The target is large ribosomal subunit protein uL23 from Lachnoclostridium phytofermentans.

Target sequence: MANLKYYDVILKPIVTEKSMNSMSEKKYSFSVHPEATKTQVKEAVEKMFAGTKVASVNTMNLEGKNRRRGNTSGKTSKTKKAIVQLTADSAEIEIFTGL

Starting minibinder: SEIEFLREILRVLRELLRRIREKPNPFRFSEEERRLFRRLMELRGRYRPERFPYPFEEYEGYSGLEMVVEIRFYLMLMMIRFEEAERQ

Modelled complex:
Amino acid sequence: MANLKYYDVILKPIVTEKSMNSMSEKKYSFSVHPEATKTQVKEAVEKMFAGTKVASVNTMNLEGKNRRRGNTSGKTSKTKKAIVQLTADSAEIEIFTGL
Amino acid sequence: SEIEFLREILRVLRELLRRIREKPNPFRFSEEERRLFRRLMELRGRYRPERFPYPFEEYEGYSGLEMVVEIRFYLMLMMIRFEEAERQ
């Protein structure tokens, strides 16, 4: 069983109208590894994004109604979404600056 | 080698970020920037997936906002993986 390194936890950022509206409250959305725990998500965010402090993480499993056409990793797969709430004194997450 | 492949991905990422930073509107991609983004996605698909998570995203419908955020995130990730590869 492969160990999940902190940099393997977050797969990509999620940018939707809803997620953008939440950023003013320091709430950010990510696609994360399906096996990632809330604790692993917290650690990954705090390690990858300097100055951040996570108050809470909510996760949800997204089922694959959506069948992806194959690429190099193109098997049907479930995804996991994480909504990460930062503390009030936390730095903002830099990749979302200016949105 | 893996280091040389990561270096190429980083070069494309840095060029995209440079262009984005120099634009009046960083979220409006020119045809050249969309071409570079497609190149980036091609390189990502050829990179060793066993060393990375398995994101299954189709990127052809991405807005400029989505592309900018993805580029920023992927640069950070590739720099971390480059540093890890150098330790070996």
């Amino acid at each position: 069983m492969a160990n999940l390194k902190y940099y393997d936890v977050i797969l990509k950022p999620i940018v939707t109208e809803k997620s953008m509206n939440s950023m003013s409250e320091k709430k950010y959305s990510f696609s994360v590894h399906p096996e990632a725990t809330k604790t692993q998500v917290k650690e990954a965010v705090e390690k990858m994004f300097a100055g951040t402090k996570v108050a809470s993480v909510n996760t949800m499993n997204l089922e694959g109604k959506n069948r992806r056409r194959g690429n190099t990793s193109g098997k049907t797969s479930k995804t996991k979404k994480a909504i990460v709430q930062l503390t009030a004194d936390s730095a903002e997450i830099e990749i979302f600056t200016g949105l | 080698s893996e280091i040389e492949f990561l270096r190429e991905i980083l070069r494309v990422l840095r060029e995209l970020l440079r262009r984005i930073r120099e634009k009046p509107n960083p979220f409006r991609f020119s045809e050249e920037e969309r071409r570079l983004f497609r190149r980036l996605m091609e390189l990502r698909g050829r990179y060793r997936p066993e060393r990375f998570p398995y994101p299954f995203e189709e990127y052809e419908g991405y807005s400029g906002l989505e592309m900018v955020v993805e580029i920023r995130f992927y640069l950070m990730l590739m720099m971390i993986r480059f540093e890890e590869a150098e330790r070996q």

Every structure and outcome here is a prediction, with no binding experiment behind it.

The first variant makes two swaps in the binder's loop, P49S and E57F. P49 has no stable target contact, and E57 only grazes target R68. This variant is predicted to lose affinity. Neither new residue engages the target, the pose shifts, and binder F27 leaves target L99. The local contacts don't explain why.

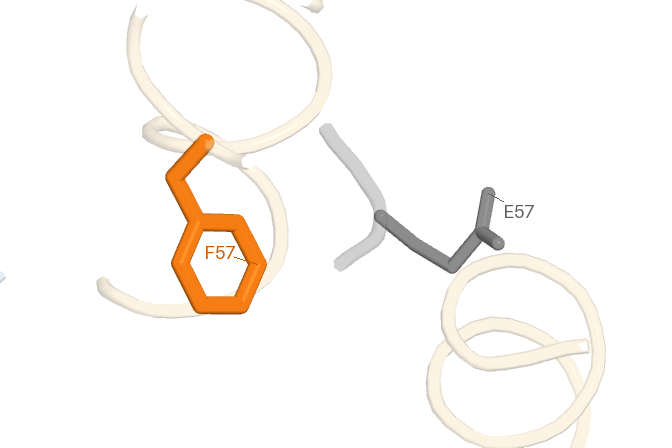
E57F, with the old binder overlaid on the new pose: old side chain gray, new orange, and no target residue (otherwise blue) close enough to draw. Here and below, any dashes link polar atoms that lie close in one sampled model; the text counts only contacts that most of the models share.

Next come F56L, at a loop position without steady contacts, and R72H in helix 3, where arginine packs against target I95 and hydrogen-bonds to the I95 and T97 backbone. Computed binding is weaker than for the incumbent, still the starting design. H72 keeps the packing but loses both bonds in a shifted pose, plausibly because histidine is too short.

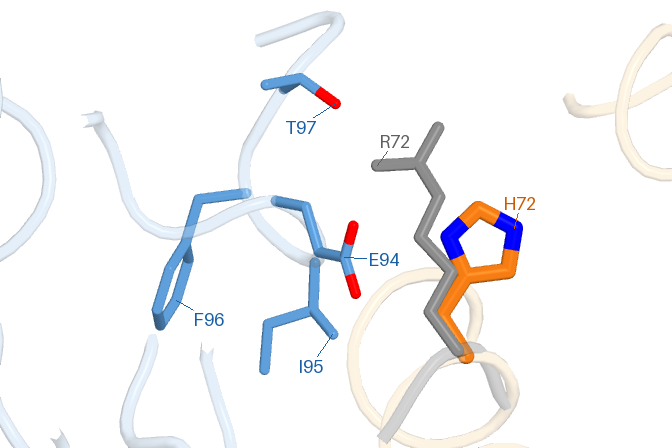
R72H beside target E94, I95, F96 and T97.

L65M and R72L replace that same arginine and a helix 3 leucine lying against target M20 and L99. Together they sharply decrease predicted affinity. No reliable pose emerges, so there are no new contacts to read, but a leucine side chain cannot supply arginine's hydrogen bonds.

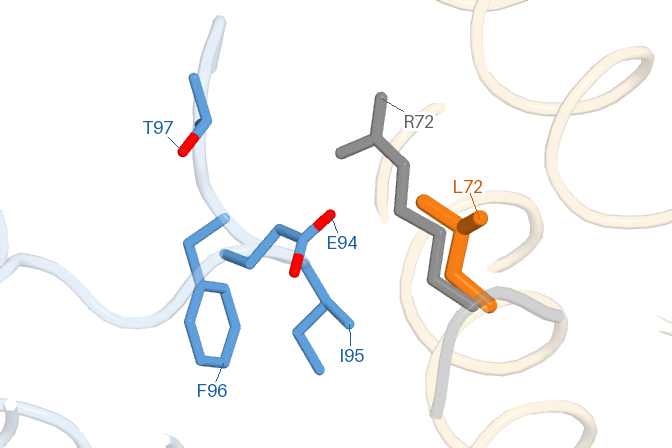
R72L with target residues E94 through T97.

L65K revisits that leucine, alongside E66Q, whose glutamate only brushes target V15. In the model, this variant may well bind more tightly, and it becomes the incumbent. K65 still touches target M20 and L99, as lysine's long hydrocarbon stem allows, while Q66 packs against target V15 and hydrogen-bonds to its backbone. That bond is a likely contributor, although the swaps aren't tested separately.

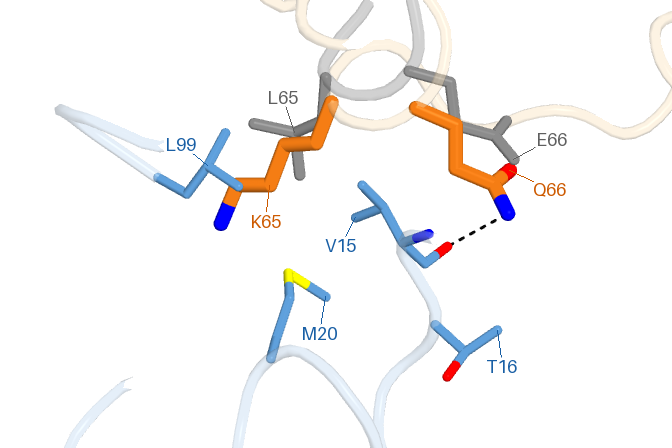
L65K and E66Q near target V15, T16, M20 and L99.

F56Y changes a loop residue now resting on target T76, and R81P replaces a helix 3 arginine that pairs with target D8. The variant is expected to lose affinity. Neither replacement holds a target contact. Losing the salt bridge probably hurts, and proline may also distort the helix.

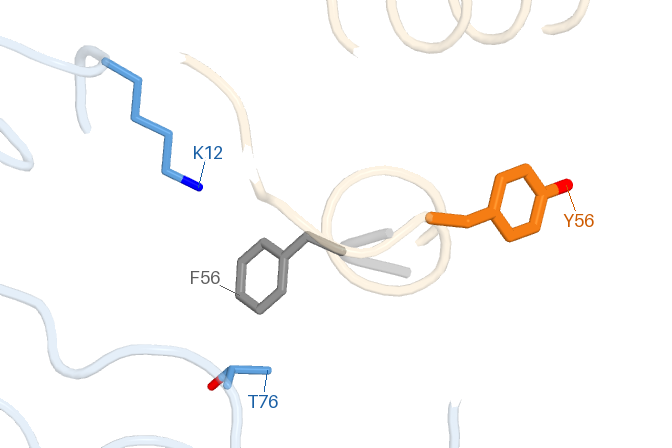
F56Y with target K12 and T76.

F27W, R81K and E84A alter the residues touching target L99, D8 and Y7, respectively. Predicted binding is about on par with the incumbent, which stays. In a shifted pose, loop residue W27 covers target G98 and L99, while K81 keeps the salt bridge and touches target Y7, which A84 no longer reaches. A positive charge may be enough at position 81.

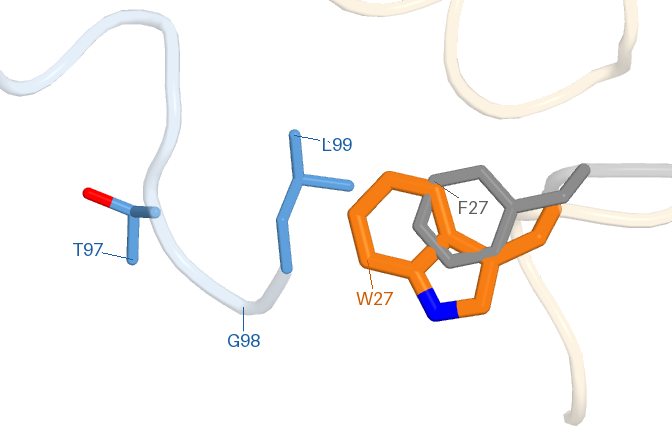
F27W against target T97, G98 and L99.

F27W returns at the target L99 contact, now with E58M, which replaces a loop glutamate salt-bridged to target R67. The pair decreases modelled affinity. W27 again covers target G98 and L99, but M58 has no lasting partner. Since tryptophan is tolerated in the previous variant, the missing charge pair is the likelier cause.

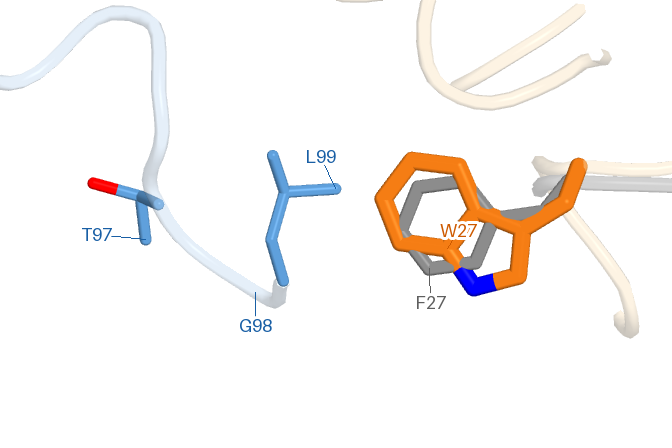
F27W beside the target's terminal T97, G98 and L99.

E60Y, K65Y and F73W all put in large aromatics. Loop residue E60 has no steady contact, K65 touches target M20 and L99, and F73 on helix 3 sits among target I10, L11, K12, P13, M48, F49 and I95. By the prediction, this variant may well bind far less tightly. W73 and Y65 keep their neighbours and add bonds to the target backbone at L11 and F96, respectively, while Y60 stays unengaged. The pose shifts and other contacts go, suggesting that the extra bulk fits poorly.

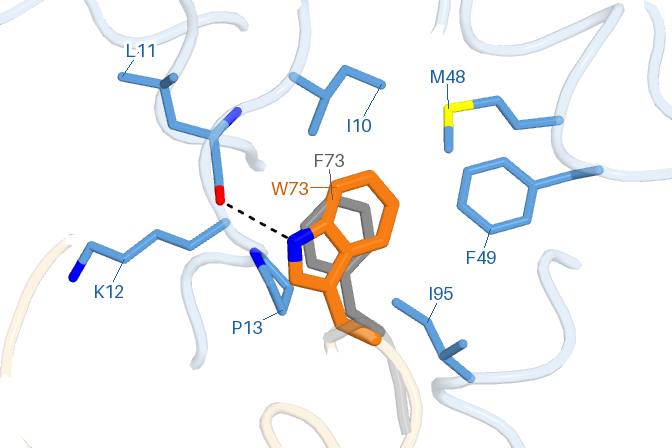
F73W among target I10 through P13, M48, F49 and I95.

P53D replaces a loop proline that skims target T76 and S77, and E84K reverses a helix 3 charge beside target Y7. The variant is predicted to roughly keep the incumbent's affinity and isn't carried forward. D53 finds no stable partner, while K84 still leans on target Y7, so that packing seems to tolerate either charge.

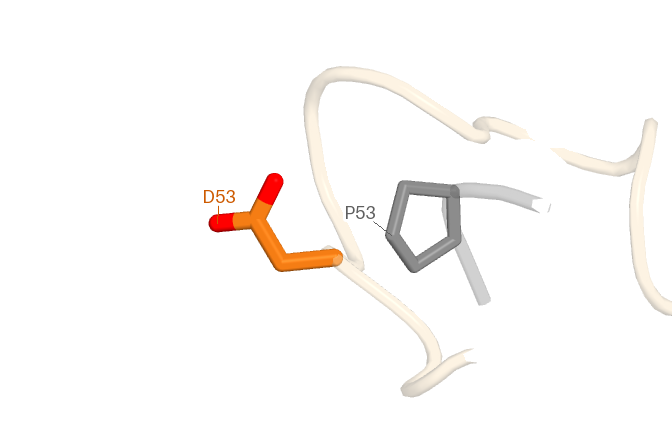
P53D, with the old binder overlaid on the new pose and no target residue in range.

R51L, E70H and E84D change a loop contact with target L11 and two helix contacts, one with target K12 and P13 and one with Y7. Computed binding is stronger, making this the new incumbent. L51 stays on target L11, H70 stays on P13, and D84 adds a hydrogen bond to Y7. Elsewhere, binder Y54 and E58 engage target K12 as binder Y62 releases it, and binder Y74 bonds to the target L11 backbone. Leucine may suit its hydrophobic neighbour and the shorter acid may align better with tyrosine, but no single swap can take the credit.

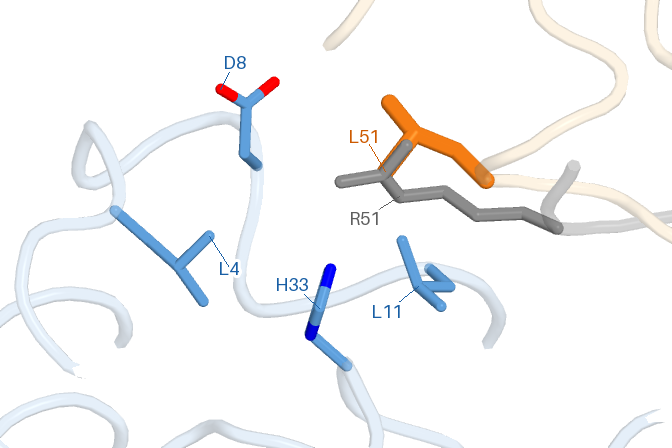
R51L near target L4, D8, L11 and H33.

L51R, P53R and I80R put arginines at the loop contacts with target L11 and S77 and at a helix contact with target Y6, Y7 and M48. They greatly decrease predicted affinity. R51 gains a salt bridge to target D8, R51 and R80 both bond to target backbone, and R53 only grazes S77. However, binder Y74 and R81 lose their backbone bonds. The new polar contacts may not repay the cost of placing charges against hydrophobic surface.

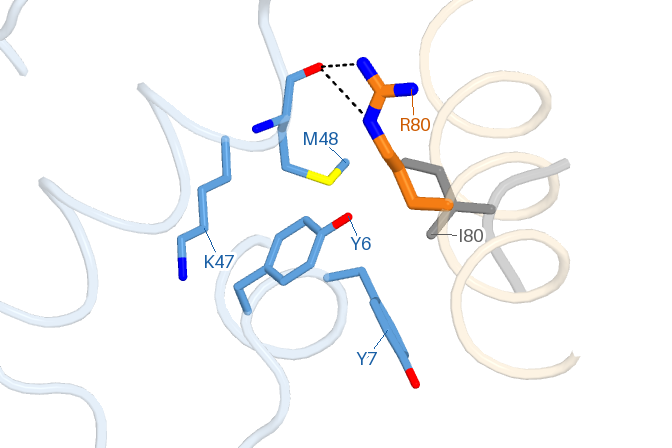
I80R with target Y6, Y7, K47 and M48.

L51R is tried again with E58R, changing the residue on target L11 and the glutamate now paired with target K12. As modelled, this variant may well bind much less tightly. Neither arginine holds a contact, and binder F52 and P53 also let go. Repulsion between R58 and the target lysine could be loosening the loop.

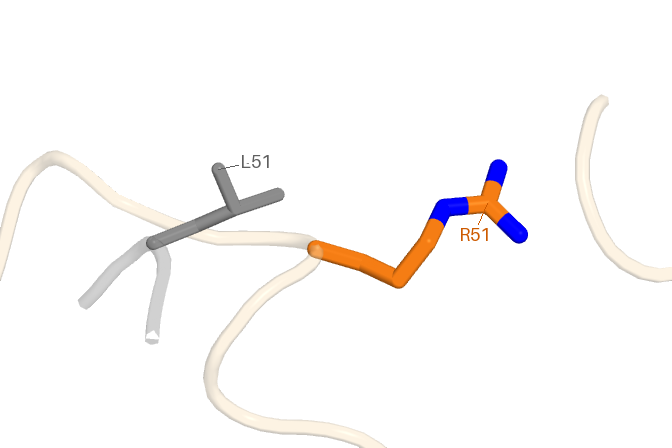
L51R, with the old binder overlaid on the new pose and no target residue near enough to show.

R44P, F52V and E58R affect a helix 2 arginine grazing target K12, a loop ring on target L11, and the same K12 salt bridge. The variant is expected to lose a great deal of affinity. None of the replacements engages the target, and binder L51, P53 and Y74 lose contacts too. Charge reversal, reduced packing and a helical proline could each contribute.

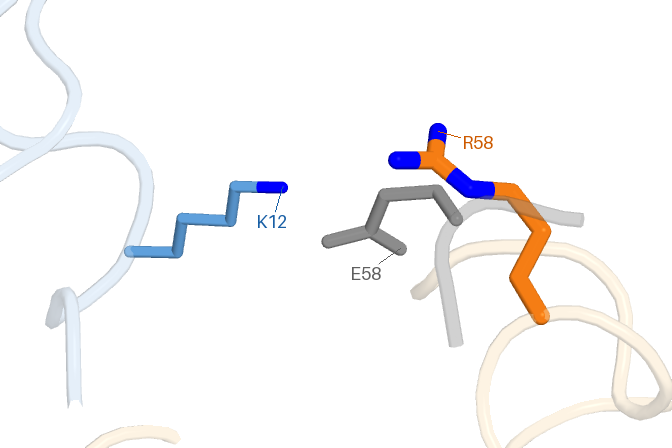
E58R beside target K12.

F27Q and F73Q replace the ring on target L99 and the ring in the pocket around target P13, M48 and F49. Predicted binding is far weaker. Q27 disengages, and Q73 bonds to the target L11 backbone but gives up I10, M48 and F49. One hydrogen bond seems a poor trade for so much hydrophobic packing.

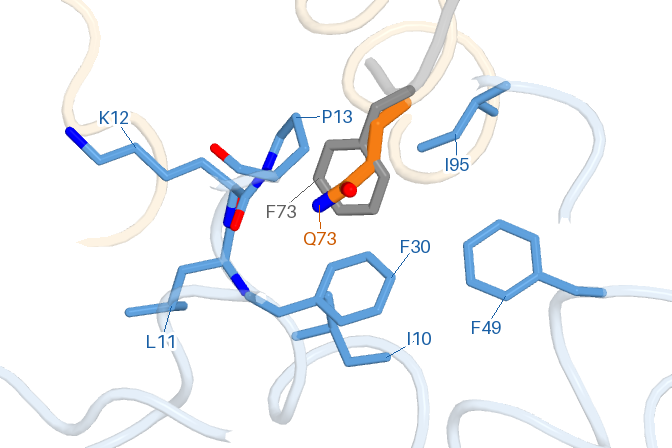
F73Q among target I10 through P13, F30, F49 and I95.

R48F and Y54F alter loop residues that respectively brush target D8 and rest on target K12, while D84N replaces the acid bonded to target Y7. These swaps strongly decrease computed affinity. Neither phenylalanine makes steady contact, and N84 keeps the packing without the bond. The neutral amide may be a poorer acceptor, though several loop contacts vanish as well.

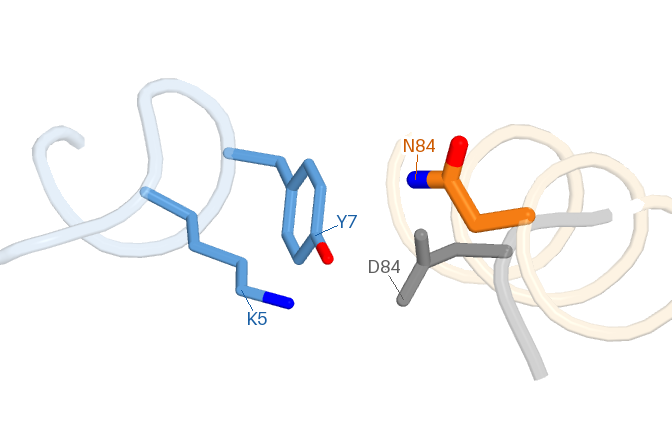
D84N with target K5 and Y7.

R44Q, E58D and Q66M change the glancing contact with target K12, the salt bridge to it, and the bond to the target V15 backbone. On this prediction, the variant may well bind far less tightly. Q44 is unengaged, D58 only skims target R67, and M66 touches V15 without the bond. Binder E57 takes over target K12, while F52 and Y54 lose their packing. The shorter acid and the missing amide are both plausible causes.

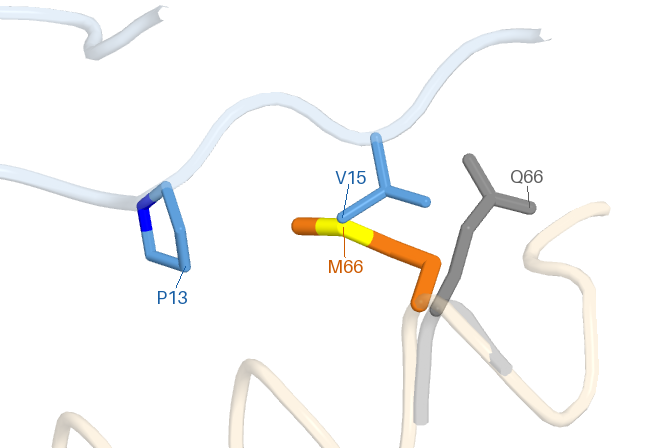
Q66M beside target P13 and V15.

The best design overall carries R51L, L65K, E66Q, E70H and E84D. It is predicted to bind far better than the start, with a confidently modelled interface.

Final sequence: SEIEFLREILRVLRELLRRIREKPNPFRFSEEERRLFRRLMELRGRYRPELFPYPFEEYEGYSGKQMVVHIRFYLMLMMIRFEDAERQ

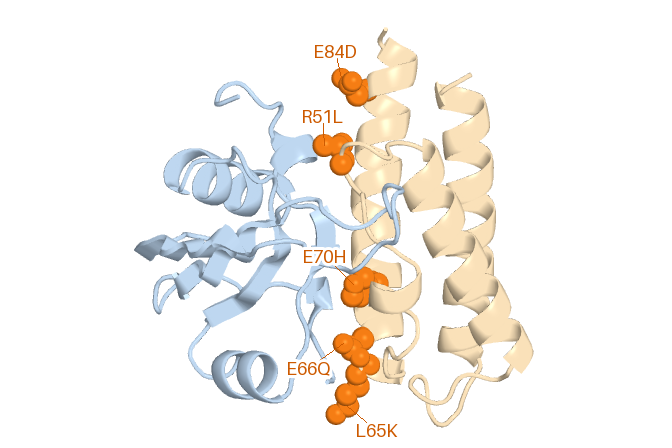
The final complex, with the target pale blue, the binder pale orange and side chains that differ from the start as orange spheres.

For this target, the predictions favor a helix with a hydrophobic centre. Binder F73 fills the pocket around target P13, M48, F49 and I95, flanked by V69, M76, L77 and I80, while F27 and the stem of K65 cover target L99. Around that centre they favor polar side chains with the right reach: Q66 to the target V15 backbone, R72 to the I95 and T97 backbone, Y74 to the L11 backbone, a positive residue at 81 for target D8, and D84 for target Y7. In the loop, they favor hydrophobic residues at 51 and 52 against target L11, and Y54 and E58 against target K12.

They disfavor variants that enlarge F73 or make it polar, shorten R72, remove or shorten the acid at 58, put proline in a helix, or add arginines at hydrophobic contacts, even when new hydrogen bonds appear. Since every variant combines swaps, each of these single-position preferences remains an inference.